# Reworking an antibody Fv against a Kineosporiaceae hemerythrin domain protein

The starting design is an antibody Fv that sits mainly across the helices of a hemerythrin domain-containing protein from Kineosporiaceae. However plausible they look, all structures and outcomes here are computed, not measured.

Target: MTNPRGDGLRSVAEQSEEERGGPGSILSRQSRDHADLDALMRAHDAETDPDARGRVLAELAERALRHAFAEETVLFPAYRTHLPEHGEELTRHIEGDHQQVNELLEQLQDADPRSAGYDELVHRAFEVIRHDAHDEEDDLLPRLQRAASAEELRAIGAAW

Starting Fv: VH: QVQLVQSGAEVKKPGSSVKVSCRASGGDSIFSAYSWVRQAPGQGLEWMGGIRLLSETTHYAQKFQGRVTITADASTSTAYMELSSLRSEDTAVYYCARSERGSSPDSPGSYRAFAYWGQGTLVTVSS VL: AIRMTQSPSSVSASVGDRVTITCRASQSIYLYFAWYQQKPGKAPKLLIYSASRLLSGVPSRFSGSGSGTDFTLTISSLQPEDFATYYCQQSYSRVWTFGPGTKVDIK

A model of the two together, with the target as the first chain:
Amino acid sequence: MTNPRGDGLRSVAEQSEEERGGPGSILSRQSRDHADLDALMRAHDAETDPDARGRVLAELAERALRHAFAEETVLFPAYRTHLPEHGEELTRHIEGDHQQVNELLEQLQDADPRSAGYDELVHRAFEVIRHDAHDEEDDLLPRLQRAASAEELRAIGAAW
Amino acid sequence: QVQLVQSGAEVKKPGSSVKVSCRASGGDSIFSAYSWVRQAPGQGLEWMGGIRLLSETTHYAQKFQGRVTITADASTSTAYMELSSLRSEDTAVYYCARSERGSSPDSPGSYRAFAYWGQGTLVTVSS
Amino acid sequence: AIRMTQSPSSVSASVGDRVTITCRASQSIYLYFAWYQQKPGKAPKLLIYSASRLLSGVPSRFSGSGSGTDFTLTISSLQPEDFATYYCQQSYSRVWTFGPGTKVDIK
């Protein structure tokens, strides 16, 4: 009897931690990071005090930019290694999304939370961050999961 | 400009199967996703399932689980939907719809919306 | 699966009227929400994505608002070509769901 593991046919969000390859797997590490980012976005939206909203945004921005950097340094090599036919196209696409997030968050870090247009910029940034996370969990990471062994997924996760 | 062209109308007997095709005239990318949506006469839209080309995964509405199979052929840029064990209540127009993950936050594909629809295929199930 | 409801199920209106249609999701779907228009015998047509963004070519009399669970489509001044059925749709989960539709008829 084989232990259950993910076959890359389901979203990471629908998999158990064991199916993702265990708590040290890149799939599990990504899922946790994405949940943390979403929680910060919800906390920002629930906050009514402009100064408190700015503090939550600052924490969110730091985490999002660090997450994107780690993706570019850890996941991009993994996509190129395990998905050689698609790796260049995937990494170029993700890099474009990261550039958008970076530009939006830089504008927001300089913006007054009370200013006109602040909420629209926040809304836009959150949309892009949520897209990136959901597409990774629904499509990119399952595709990686089909191309890599559970041991390889844990090695990628250790470098995260 | 993407256009989706579906196969022609079909008349089927109860208990048989139907396979409807949907060809994308501009070609596919790995970022494309297709859905199949049906509409019985006088009724609303009913999502049946879809396929995401990047992950090569399929998803089905619970109602159709076990009877519907959705596939895609990259060499022909064609998606397929096969519905088995047909009943009279399966008489409907079957639409394919396509979304495409874009790199622009202003595109409908970035929000998983379906900007492209086929013309629909009438499937009539009668004894 | 995420349930989508719409209100009203139908409305009779005259050219020039303001029409408002609401849609509610059974859980937060953030901005993964779209409005479609369908005329008899034709495929649905995307009008609005991301709750409030008009697809290129859609007239400015259409507007969408909302986030989370409650969403609204407004037609500010109804035109003859707007008599159709309108469907909302969530795209947050991998099992997508349409609302039951709102038919806008000539009064």

HC and LC mark the binder's heavy and light chain residues, numbered sequentially along each chain, and unprefixed residues belong to the target. CDR-H1 lies against H86, E89, L90 and H93, while CDR-H2 covers D139 and reaches L9. CDR-H3 forms several salt bridges, and the light chain meets E127 through D138 and the region around S11.

## Round 1: HC G109L + LC L31S

Consider HC G109L + LC L31S: predicted affinity stays about level with the start, which remains the working design. The new leucine rests on E127 and H131, where glycine had no stable contact, and the serine trades packing on E127 for a hydrogen bond to H123. Losses elsewhere, including the HC R52 salt bridge to D139, may offset the gains.

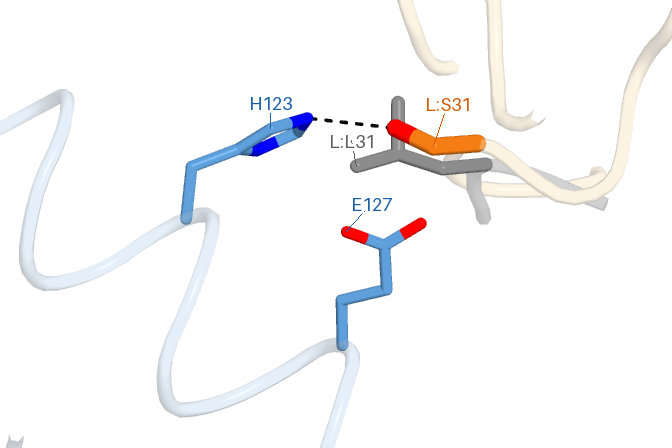
LC L31S near H123 and E127, with the old side chain gray, the new one orange and target residues blue. In every panel, a dashed line is a polar contact in that particular model; a bond that most other predictions lack is treated as absent in the text.

## Round 2: HC R52Y + LC L31S

Scoring HC R52Y + LC L31S suggests better binding, and both enter the working design. Tyrosine gives up arginine's salt bridge to D139 but lies against both D138 and D139. The serine hydrogen-bonds to H123 while still touching E127. A broad ring may suit these aspartates, though neither replacement is tested alone.

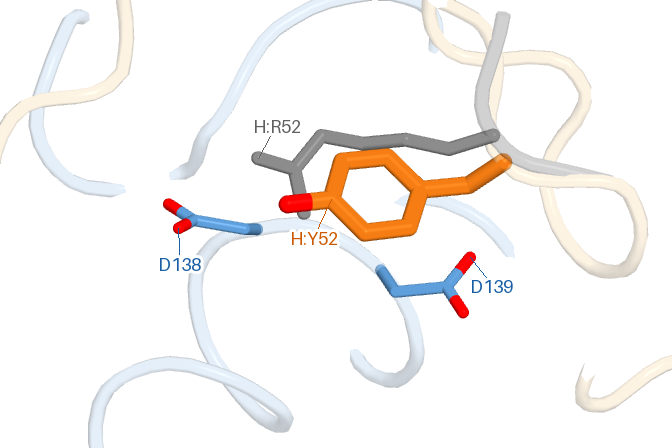
HC R52Y beside D138 and D139.

## Round 3: HC F31K

The binder with HC F31K is predicted to underperform the working design. Lysine finds a salt bridge to D135 but abandons phenylalanine's contacts with E89, L90 and H93, and HC L54 comes off L90, D139 and L140. The new charge pair apparently cannot repay that much lost packing.

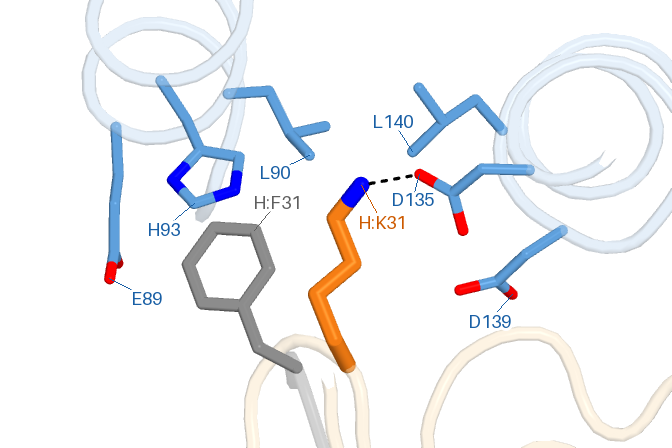
HC F31K with E89, L90, H93 and D135.

## Round 4: LC R53Y + LC R94Y

With LC R53Y + LC R94Y, modelled affinity falls. LC Y53 only grazes R124 and E127, while LC Y94 packs and hydrogen-bonds at E14. The arginines' salt bridges to E127 and D138 both disappear, a plausible cost on such an acidic surface.

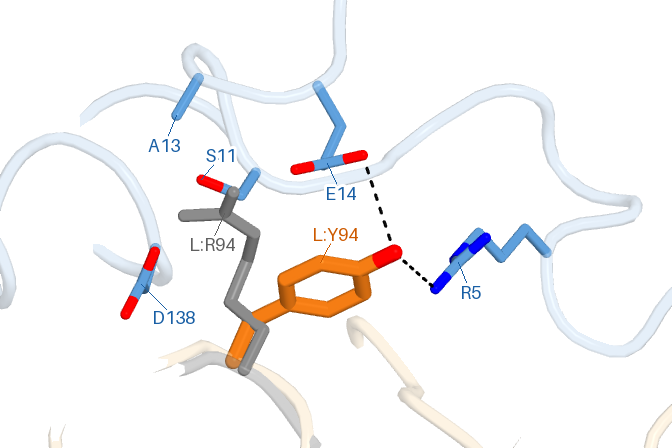
LC R94Y near S11, E14 and D138.

## Round 5: LC Y30Q

The prediction for LC Y30Q is poorer binding. Tyrosine lies against R130, which glutamine hardly reaches. LC Y32 also loses its hydrogen bond to the H131 backbone, and LC Y92 leaves H134, so the ring may help seat its neighbors.

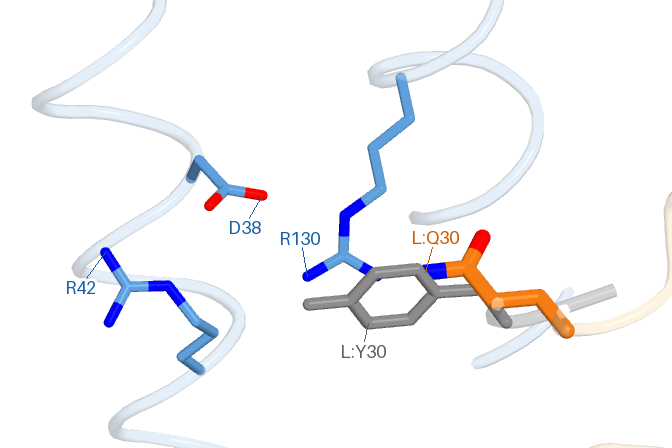
LC Y30Q with D38, R42 and R130.

## Round 6: HC T57V

The binder with HC T57V is predicted to outbind the working design and takes its place. Valine swaps threonine's hydroxyl for a methyl, keeps L9 and R10, and adds P142. HC H59 also gains a hydrogen bond to E14. A nonpolar group of the same size probably fits better between leucine and proline.

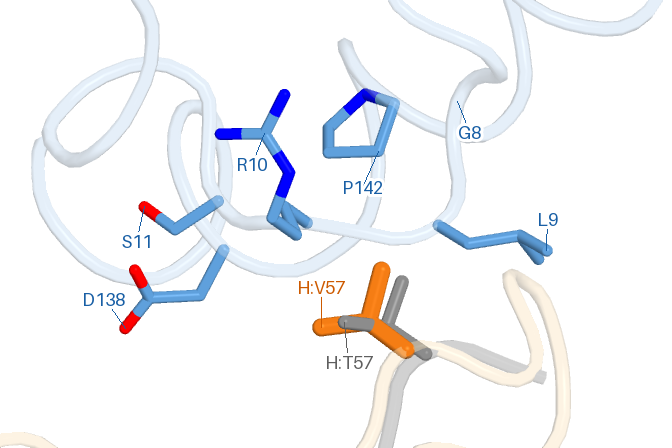
HC T57V among L9, R10 and P142.

## Round 7: HC V57Y

Take HC V57Y: computed affinity drops sharply. Tyrosine holds L9 but loses R10 and P142, and both HC H59 and LC R94 lose contacts with E14. The ring seems too large for the space valine fills.

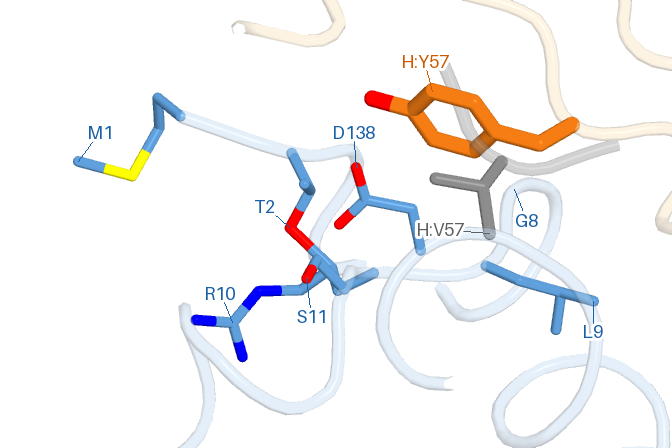
HC V57Y near L9, R10 and S11.

## Round 8: HC V57A + LC S50N

Scoring HC V57A + LC S50N suggests weaker binding. Alanine retains only L9 of valine's partners, whereas asparagine preserves serine's hydrogen bond to E127. An underfilled site at HC 57 is the likelier explanation, but the pairing leaves that open.

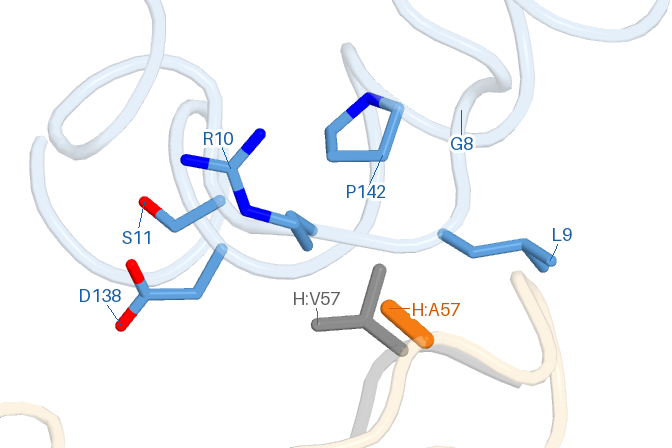
HC V57A with L9, R10 and P142.

## Round 9: HC S110G + LC R94H

The binder with HC S110G + LC R94H roughly matches the working design in predicted binding and is not kept. Glycine loses serine's hold on H131. Histidine forfeits salt bridges to E137 and D138 but hydrogen-bonds to D138 and touches S11 and E14. New hydrogen bonds from HC Y52 and HC Y111 may compensate.

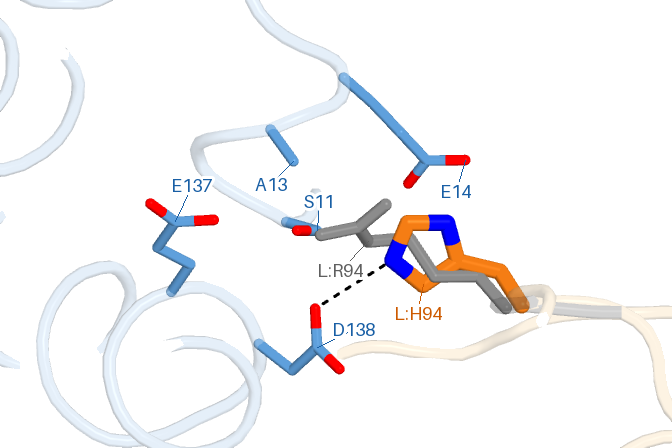
LC R94H among S11, E14, E137 and D138.

## Round 10: HC S55W + LC Y32S

Consider HC S55W + LC Y32S: expected affinity is far lower. In the working design, HC S55 hydrogen-bonds to D139 and R146, and LC Y32 to the H131 backbone. The variant cannot be placed reliably, so crowding by tryptophan is only a guess.

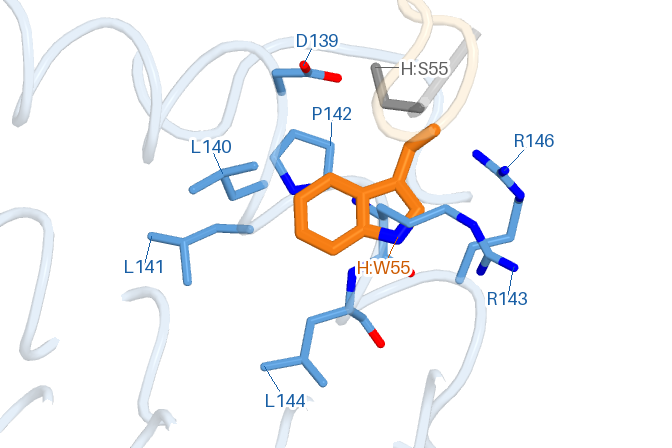
HC S55W laid onto the earlier design's pose, near D139, R143 and R146.

## Round 11: HC V57K + HC H59Y

Modelling HC V57K + HC H59Y points to much poorer binding. Lysine keeps L9 and R10 and bonds to the L9 backbone, but loses P142. Tyrosine exchanges histidine's E14 hydrogen bond for contacts with S11 and the D138 backbone. Charge in valine's partly nonpolar niche could be costly, as could losing E14.

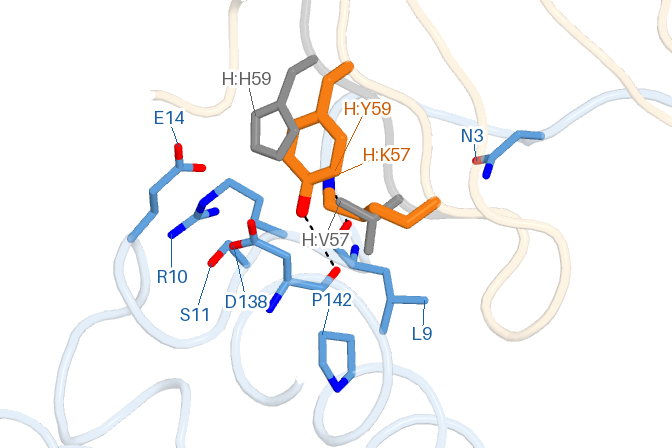
HC V57K + HC H59Y with L9, S11, E14, D138 and P142.

## Round 12: HC R112E

The binder with HC R112E is computed to be about equal to the working design, which stays. The salt bridge to D138 goes, and glutamate merely brushes H131. HC R101 picks up D132 and HC Y111 gains D135 and D139, perhaps cushioning the charge reversal.

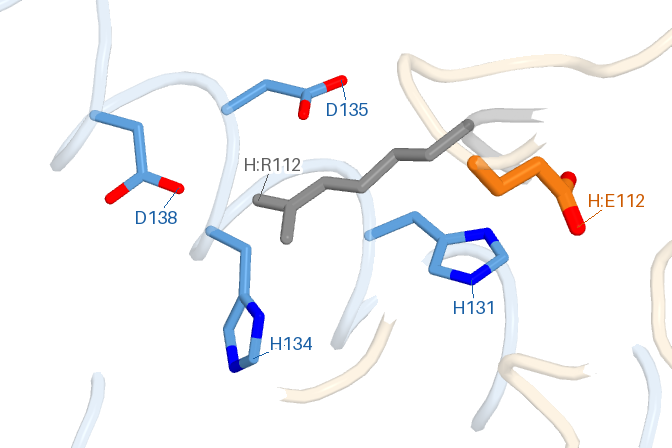
HC R112E near H131, D135 and D138.

## Round 13: LC Y32Q

With LC Y32Q, predicted affinity is essentially unmoved, and the replacement is set aside. Glutamine loses the hydrogen bond to the H131 backbone and only skims E127 and R130, suggesting that this bond contributes little.

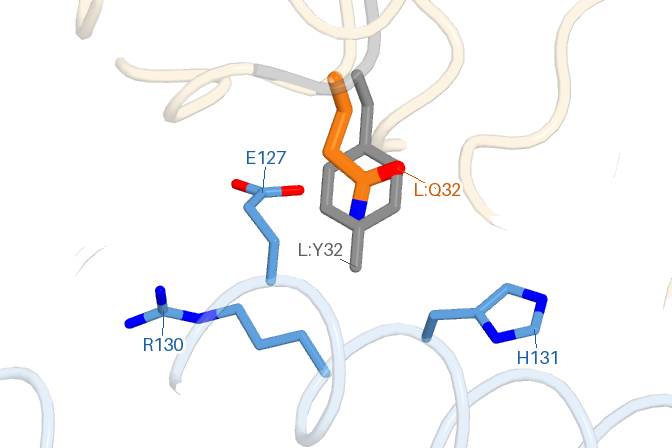
LC Y32Q beside E127, R130 and H131.

## Round 14: HC D106S + LC Y32W

Scoring HC D106S + LC Y32W suggests stronger binding, and both are carried forward. Serine gives up aspartate's salt bridge to R124, while tryptophan trades tyrosine's hydrogen bond for packing across R130, H131 and H134. CDR-H3 contacts also change, with HC S103 bonding to D97 and HC Y111 to the H131 backbone. Either the broader ring or the adjusted loop could be responsible.

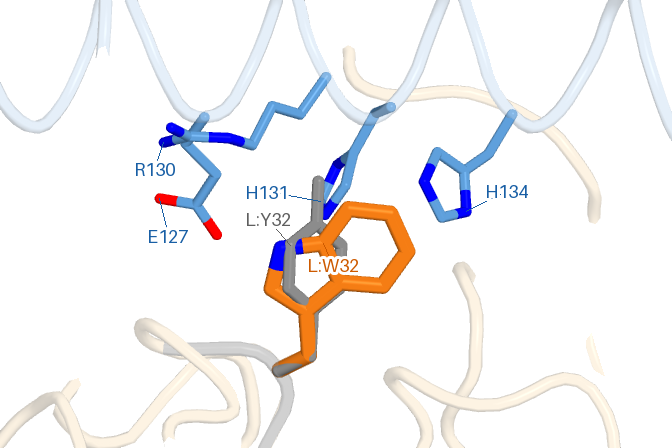
LC Y32W with R130, H131 and H134.

## Round 15: HC Y111S + LC R94Y

The binder with HC Y111S + LC R94Y is predicted to trail the working design. Serine loses tyrosine's packing and hydrogen bonds at H131 and D135. LC Y94 touches R10, S11, E14 and D138 but cannot form arginine's salt bridges. The pose shifts too, making the cost hard to assign.

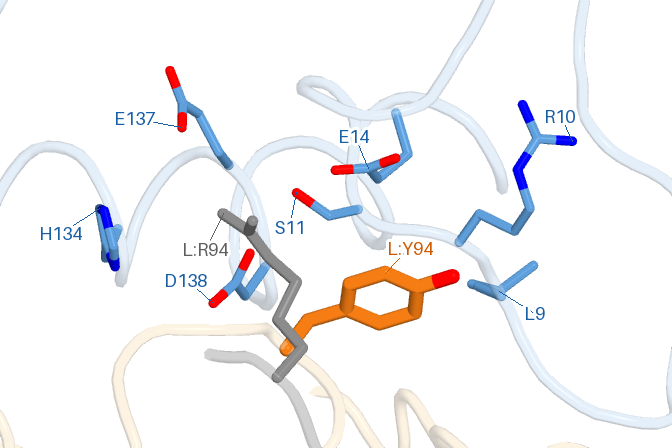
LC R94Y among R10, S11, E14, E137 and D138.

## Round 16: HC F31W + HC L54I

Take HC F31W + HC L54I: modelled affinity falls steeply. Tryptophan keeps L90 and H93 and now hydrogen-bonds to E89. Isoleucine retains H86 and R143 but loses leucine's packing on L90, D139 and L140. This patch appears sensitive to shape, though either replacement could be the cause.

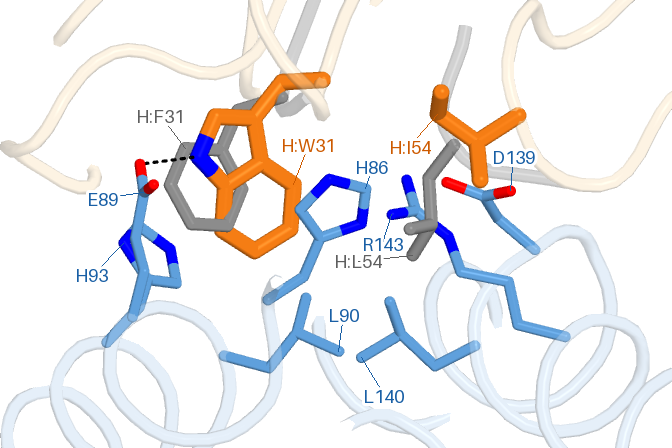
HC F31W + HC L54I near H86, E89, L90, H93 and L140.

## What this target wants

The best design comes from round 14 and is predicted to bind far better than the start. It carries HC R52Y + HC T57V + HC D106S + LC L31S + LC Y32W.

Final Fv: VH: QVQLVQSGAEVKKPGSSVKVSCRASGGDSIFSAYSWVRQAPGQGLEWMGGIYLLSEVTHYAQKFQGRVTITADASTSTAYMELSSLRSEDTAVYYCARSERGSSPSSPGSYRAFAYWGQGTLVTVSS VL: AIRMTQSPSSVSASVGDRVTITCRASQSIYSWFAWYQQKPGKAPKLLIYSASRLLSGVPSRFSGSGSGTDFTLTISSLQPEDFATYYCQQSYSRVWTFGPGTKVDIK

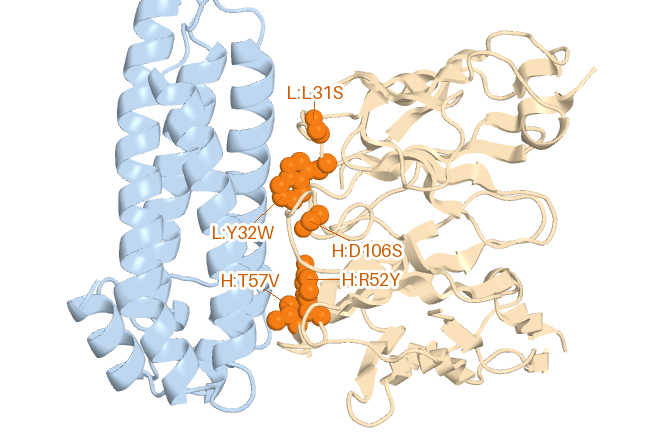
The final complex, with the target pale blue, the binder pale orange and side chains that differ from the start as orange spheres.

The predictions favor closely fitted packing. The clearest cases are a compact, nonpolar valine at HC 57 against L9, R10 and P142, phenylalanine at HC 31 by L90, and tyrosine at LC 30 on R130. Paired replacements give less direct support to aromatics at HC 52, HC 111 and LC 32, leucine at HC 54 and a small serine at HC 55.

Salt bridges seem more negotiable: the one from HC R112 can go at little predicted cost, although arginines at LC 53 and LC 94 remain sensible partners for E127, E137 and D138. The predictions argue against tyrosine at HC 57, lysine at HC 31 and glutamine at LC 30. From pairs only, they also discourage alanine or lysine at HC 57, bulk at HC 55, tyrosine at LC 94, and reshaping HC 31 and HC 54 together.